Side-chain edits in a minibinder against a Bacillus DUF4878 protein

The target was a DUF4878 domain-containing protein from Bacillus.

Target sequence: MGKLSKKKYGVLTCMVFALGISGCGVEKKKEDENAKAKKEVEKVISDQVKAFNQKDTDAYMKTYSKDIFVYDAIKEENENLLDEYDVKITIDRMKVLSINDKYATIEAKTTAKNKDKSVEYTDNVVKTRFVLEKEKDKWVITSQGMLTAETLDGESLLKERTKKES

Starting binder sequence: MSEELEQLKKIIEQIKKKGFSPSIGQNLENAFPELFDPSSEPPPNADSKEYRKLVRARLEAVLDNLDPDDPDVKELRKEVEELFKDLD

Predicted structure:
Amino acid sequence: MGKLSKKKYGVLTCMVFALGISGCGVEKKKEDENAKAKKEVEKVISDQVKAFNQKDTDAYMKTYSKDIFVYDAIKEENENLLDEYDVKITIDRMKVLSINDKYATIEAKTTAKNKDKSVEYTDNVVKTRFVLEKEKDKWVITSQGMLTAETLDGESLLKERTKKES
Amino acid sequence: MSEELEQLKKIIEQIKKKGFSPSIGQNLENAFPELFDPSSEPPPNADSKEYRKLVRARLEAVLDNLDPDDPDVKELRKEVEELFKDLD
């Protein structure tokens, strides 16, 4: 079977051919604390998507700060969505935009598809910017905003903003 | 009290309670989508004067789109002025 990812030898060949070396940031500027924090923040978003797909509202809500003033609205919206549709979300990519020891911003591009074809739902691709803050050593979401939303064919689902003339 | 005034009050209270964070700028974008497009750039450091000036400008832009003779608008403008009194 010659399809085994071009088996090479030793340590060096793994680097090039298998690409199984995670953390390929070999030019690490220094294994910095930000790299660990970036992974923790990405995990919060992944855990939220996992909880959503498992229909676990409690786990979904645990990714949010309890101090976010829209907390009850987020929970109710999630419950309504789960009651009406069978949506599954996949993460297409994530990009940490900024991070320090107090807060982080991360952009995630996700695809949502409804599997219950008995109801009308527009499958979509959404880009969301999350703001997270560290509360007692735990990263939680303190704000989220939809940057773009498109159909699978690329048509925008966001209404064009009304321009204000002077 | 209008919906816009309620949202503005809540955001001002959030600043008073927790201080400045990147959430404030995004909450303004979410609450007033007719005035602010979502930013594709990460915000400046939330502890910076640059960020505080940005938030102040956005709060003032919201107020400038409300009735200047409304007593609630006048009161919120005073609150914003006091909130940023020490902006350096």

None of these binders was made or tested, and all structures and binding effects are predictions.

The first variant was E34Q/F36Q/N45L, in binder loop positions. E34 grazed the target's R161, while F36 and N45 had no lasting contact. It ranked about level with the start and was not kept. The binder shifted and L45 settled against target residues including S98 and Y103, but a salt bridge from the binder's D47 to the target's K102 disappeared. Gains and losses may have cancelled.

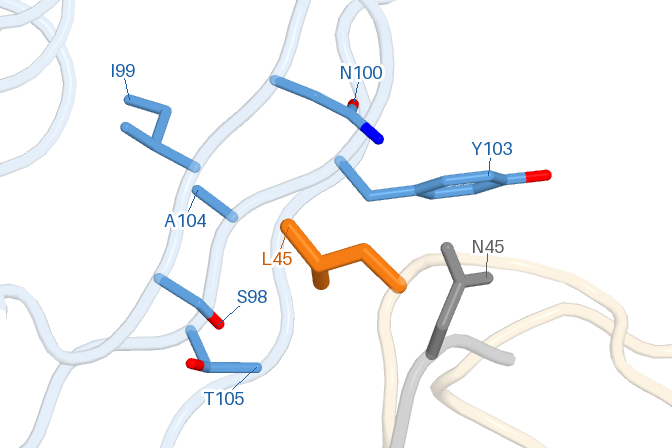
N45L is shown near target S98, N100 and Y103, with the old side chain gray, the new one orange and target residues blue. In every panel, a dashed line is a polar contact in that particular model; the description keeps to bonds found in a majority of the models.

S23→Y altered a serine in the binder's second helix that lay against the target's T142 and hydrogen-bonded to it. The variant ranked far lower, and no reliable binding arrangement emerged. An aromatic ring probably could not fit where the small hydroxyl side chain had sat.

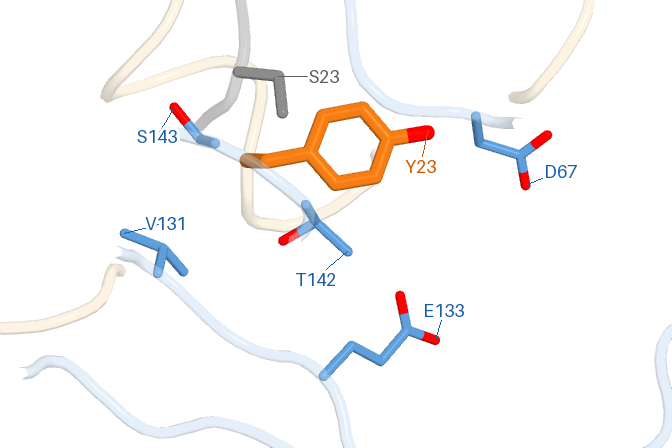
S23Y is shown with target E133, T142 and S143.

In Q26Y/E34L/N45A, the best-connected original residue was Q26 of the second helix, which lay across the target's R129, Q144 and G145 and hydrogen-bonded to S143 and the R129 backbone. E34 and N45 had little or no contact. A weaker binder was predicted. In a shifted complex, Y26 rested on the target's R129 and V131 without either hydrogen bond, and the D47 salt bridge was lost. Removing the glutamine amide was a plausible cause, though not an isolated one.

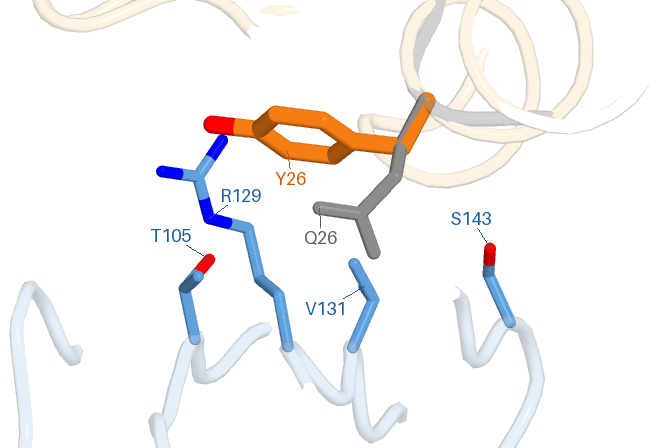
Q26Y is shown with target R129, V131 and S143, the old binder overlaid on the new pose.

N27→D changed a neighbouring helix residue that hydrogen-bonded to the target's S143. The ranking was essentially unchanged, and the starting design was retained. Aspartate, similar in shape to asparagine, kept the bond, suggesting that either could serve.

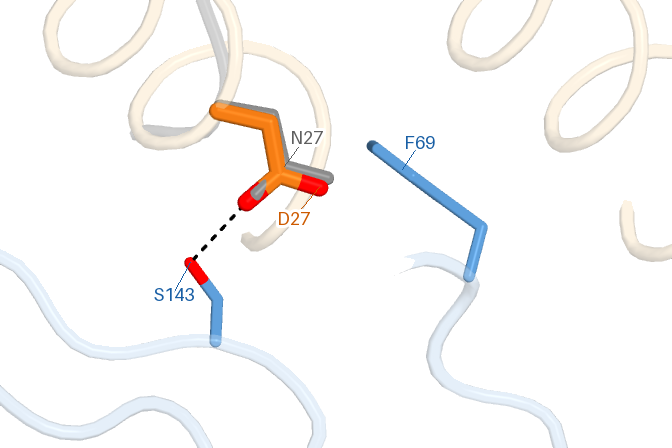
N27D is shown with target F69 and S143.

P22→I replaced a proline early in the second helix that nestled against the target's Y103 and V131. This variant was expected to be a much weaker binder and could not be placed with confidence. Hydrophobicity alone apparently did not suffice; proline's compact ring and constrained backbone may both have mattered.

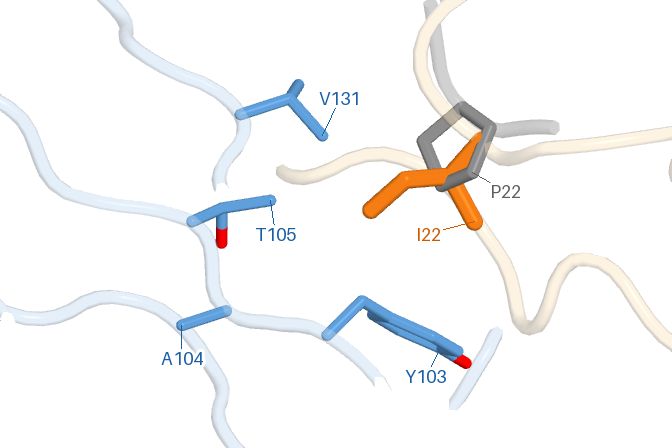
P22I is shown with target Y103, T105 and V131.

S23→Q returned to the serine bonded to the target's T142. It ranked lower. Glutamine still touched T142 but made no hydrogen bond, and the binder moved, separating its K18 from the target's E135 and its P22 from V131. As with tyrosine, the longer side chain seemed to keep the helix from seating closely.

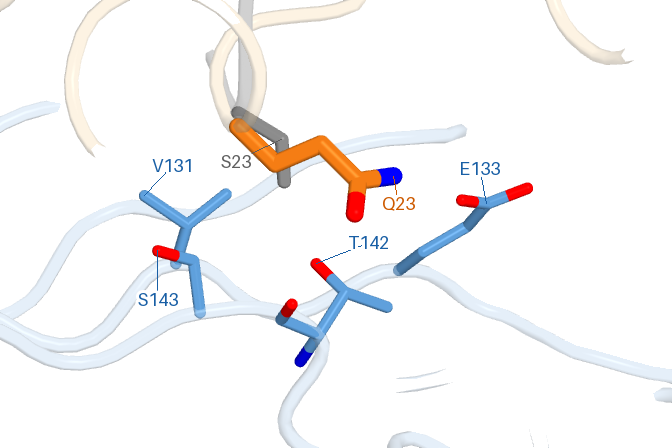
S23Q is shown with target V131, E133 and T142.

E41→Q removed the charge from a loop residue whose backbone hydrogen-bonded to the target's R129. The rank hardly moved, and the edit was dropped. Q41 only brushed R129 in a shifted complex, so neither the charge nor that bond appeared essential.

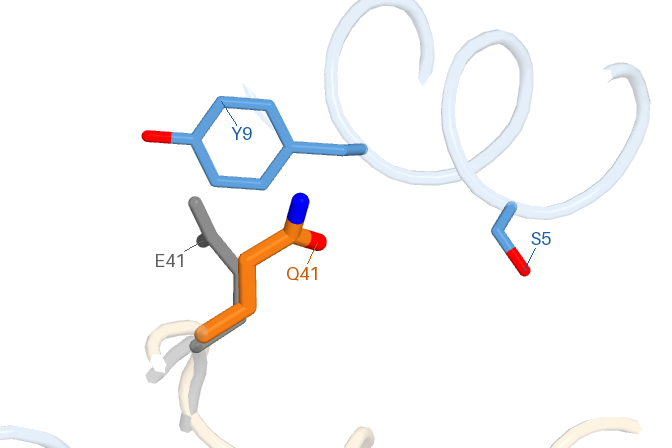
E41Q is shown near target S5 and Y9, the old binder overlaid on the new pose.

P38→Y changed a loop proline that leaned on the target's L147. The variant ranked higher and became the best design so far. Tyrosine spread over the target's G145, M146, L147 and R161, and the backbones of binder E29 and F36 gained hydrogen bonds to R161, although Q26 lost some packing. The broad ring probably covered strand surface beyond proline's reach and helped hold R161 against the binder.

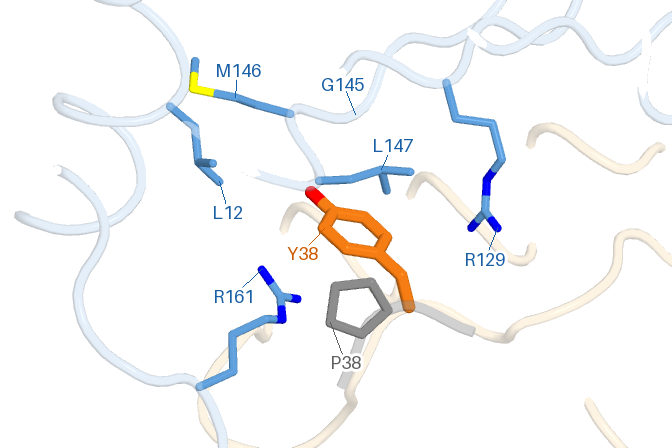
P38Y is shown with target G145, M146, L147 and R161, the old binder overlaid on the new pose.

K17I/N30D/E34Y was built on this Y38 design. There, K17 of the first helix formed a salt bridge with the target's D67, N30 hydrogen-bonded to the Q144 backbone, and E34 touched L4. The combination ranked far lower. I17 lost contact and D30 only skimmed the target, while Y34 gained a backbone hydrogen bond to the target's K163. The lost polar pairings may explain the fall, since isoleucine has no charge and aspartate lacks asparagine's donor group.

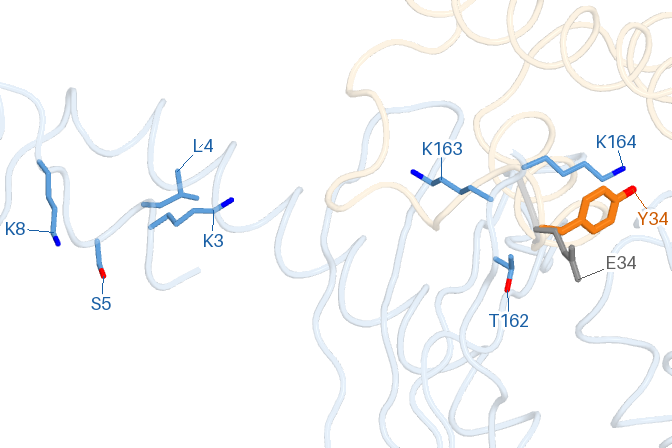
E34Y is shown with target L4, T162 and K163.

Next came K18M/F20Q/F36V. The binder's K18 formed salt bridges with the target's D67 and E135, while the backbones of F20 and F36 bonded to Y103 and R161, respectively. Much weaker binding was predicted, with no dependable model of the complex. Methionine could not pair with the acidic residues, but losing the phenylalanines might also have unsettled the binder's loops.

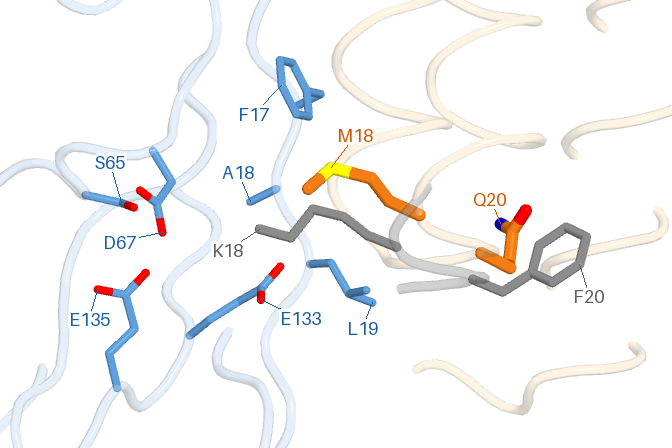
K18M and F20Q are shown with target S65, D67 and E135.

F20L/P22R/F32P changed F20, with its backbone bond to the target's Y103; P22, lying against Y103 and V131; and F32, which had no consistent contact. It ranked far below the best design so far, and its placement was uncertain. A long, charged arginine probably suited the proline's site poorly, though the other edits could have disturbed the fold.

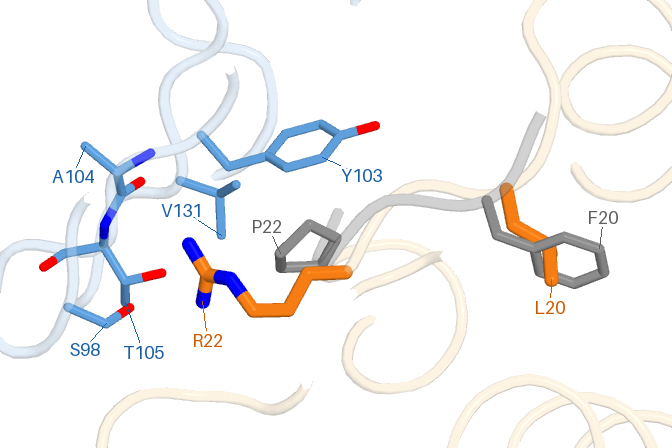
P22R and F20L are shown with target Y103, T105 and V131, the variant overlaid on the earlier design's pose.

S21→H enlarged the loop serine just before the second helix, which touched the target's Y103 and hydrogen-bonded to E133. The ranking fell steeply. Histidine kept both contacts and also reached the target's T142, but the binder moved and its Y38 left G145. The contacts did not explain so large a drop, although crowding was possible.

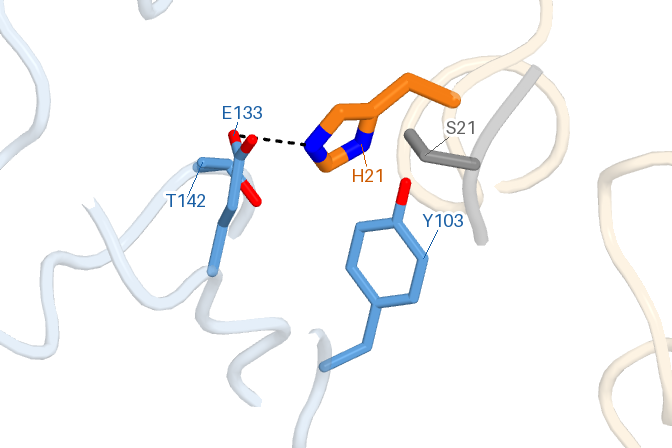
S21H is shown with target Y103, E133 and T142.

In Q14S/P33N/D37N, the original Q14 lightly touched the target's F69, P33 rested against R161, and D37 grazed R161 and T162. The variant was expected to bind far more weakly and yielded no trustworthy complex. Losing P33 may have loosened the loop beside R161, but the edits could not be separated.

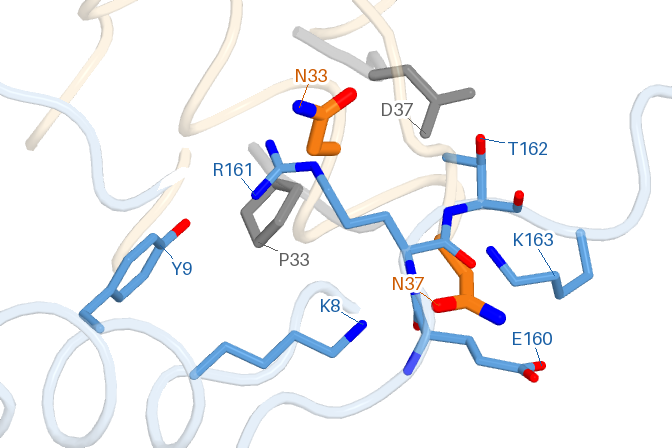
D37N and P33N are shown with target R161, T162 and K163, the variant overlaid on the earlier design's pose.

K18G/E34A/Y38W altered the lysine paired with the target's D67 and E135, the glutamate touching L4, and the tyrosine covering G145 through L147 and R161. It ranked far lower. G18 and A34 made no lasting contact, and W38 retained only L147 and R161. The binder shifted, losing hydrogen bonds from S21 to E133 and from E29 and F36 to R161. Both the missing charge and the larger ring could have contributed.

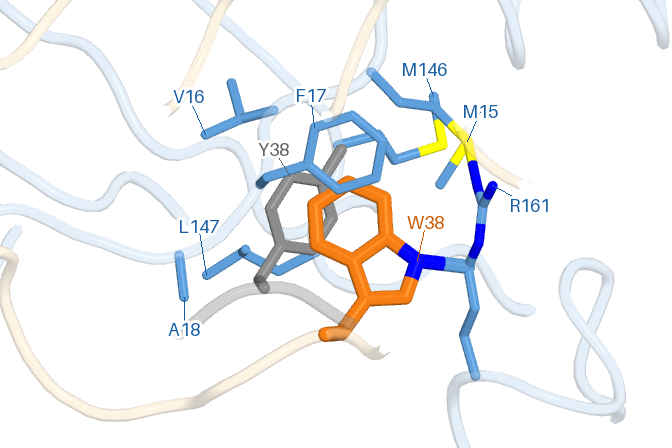
Y38W is shown with target M146, L147 and R161.

F20W/D37N/L66I involved F20, backbone-bonded to the target's Y103; D37, at the edge of R161 and T162; and L66, which had no consistent contact. The variant was expected to be a stronger binder, and all three edits were carried forward with Y38. N37 hydrogen-bonded to the target's T162 backbone and, through its own backbone, to E165. Binder P33 gained a backbone bond to T162 and R58 a salt bridge to E165, although E29 lost its salt bridge to R129. W20 only brushed Y103, and I66 remained out of contact. A neutral amide plausibly suited the neighbourhood of acidic E165 better than aspartate. D37N was not isolated, however, and had also appeared in the much lower-ranked Q14S/P33N/D37N.

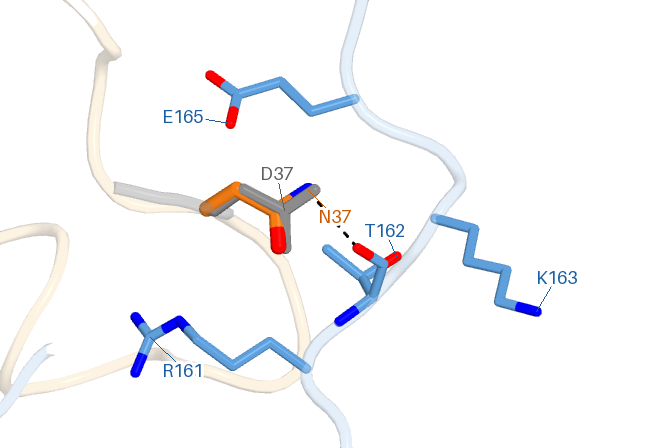
D37N is shown with target R161, T162 and E165.

P22→V put a small branched residue in place of the proline against the target's Y103 and V131. It ranked far below the best design so far, without a credible binding arrangement. Since valine is close to proline in size, this result, like that for isoleucine, suggested a need for the ring's shape or rigidity.

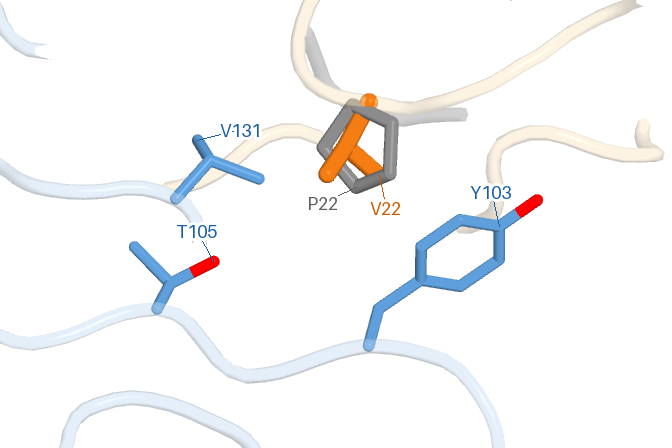
P22V is shown with target Y103, T105 and V131.

Q26K/Y38N/A46V replaced Q26, bonded to the target's S143 and R129 backbone; Y38, spread over G145 through L147 and R161; and A46, which lay against Y103 and bonded to it through the backbone. A far weaker binder was predicted, and its position on the target was unresolved. Lysine brought positive charge near R129, asparagine removed the aromatic surface, and valine added bulk; any could have been responsible.

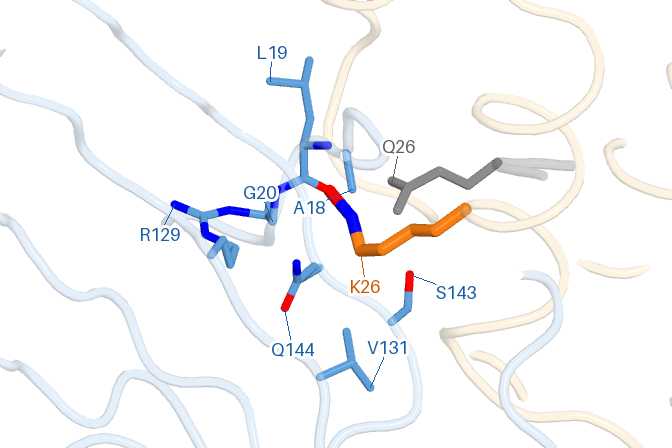
Q26K is shown with target R129, V131 and S143.

N37D/S39R/A46S changed loop residues that hydrogen-bonded to the target: N37 to T162 and E165, S39 to R129, and A46 to Y103. The variant ranked far lower. D37 lost contact, R39 approached the like-charged target R161, and S46 bonded instead to the target's S98 and T105. The binder shifted, and its Q26 lost its hydrogen bonds. Repulsion and the loss of the N37 bonds were likely contributors.

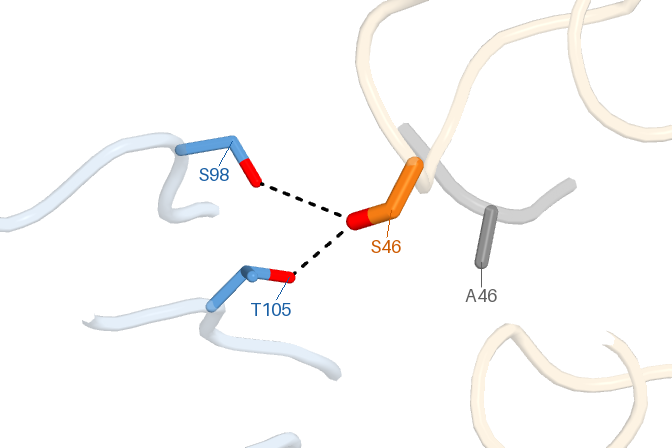
A46S is shown with target S98 and T105, the old binder overlaid on the new pose.

The best design overall carried F20W/D37N/P38Y/L66I. It ranked far higher than the start, and its interface was predicted with confidence.

Final binder sequence: MSEELEQLKKIIEQIKKKGWSPSIGQNLENAFPELFNYSSEPPPNADSKEYRKLVRARLEAVLDNIDPDDPDVKELRKEVEELFKDLD

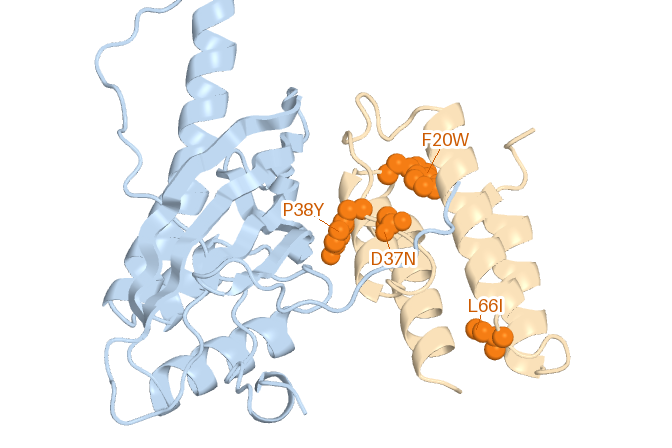
The final complex is shown with the target pale blue, the binder pale orange and the side chains that differ from the start as orange spheres.

The predictions favored a binder that held small residues close against the target's strands: S21 at E133, P22 at Y103 and V131, and S23 at T142. Enlarging either serine or replacing the proline lowered the rank in every variant tried. Further along, they favored tyrosine at binder position 38, covering the target's G145, M146, L147 and R161, the only gain traced to a single edit. Position 27 accepted asparagine or aspartate opposite the target's S143, and position 41 accepted glutamate or glutamine.

Less certainly, because the evidence came from combined edits, the predictions favored hydrogen-bonding amides at binder positions 26, 30 and 37, facing the target's R129 and S143, Q144, and T162 and E165, respectively. The same evidence supported keeping lysines at 17 and 18 near the acidic D67 and E135, P33 against R161, and A46 against Y103. It argued against replacing Y38 with tryptophan or asparagine, and against adding positive charge near the target's R129 or R161.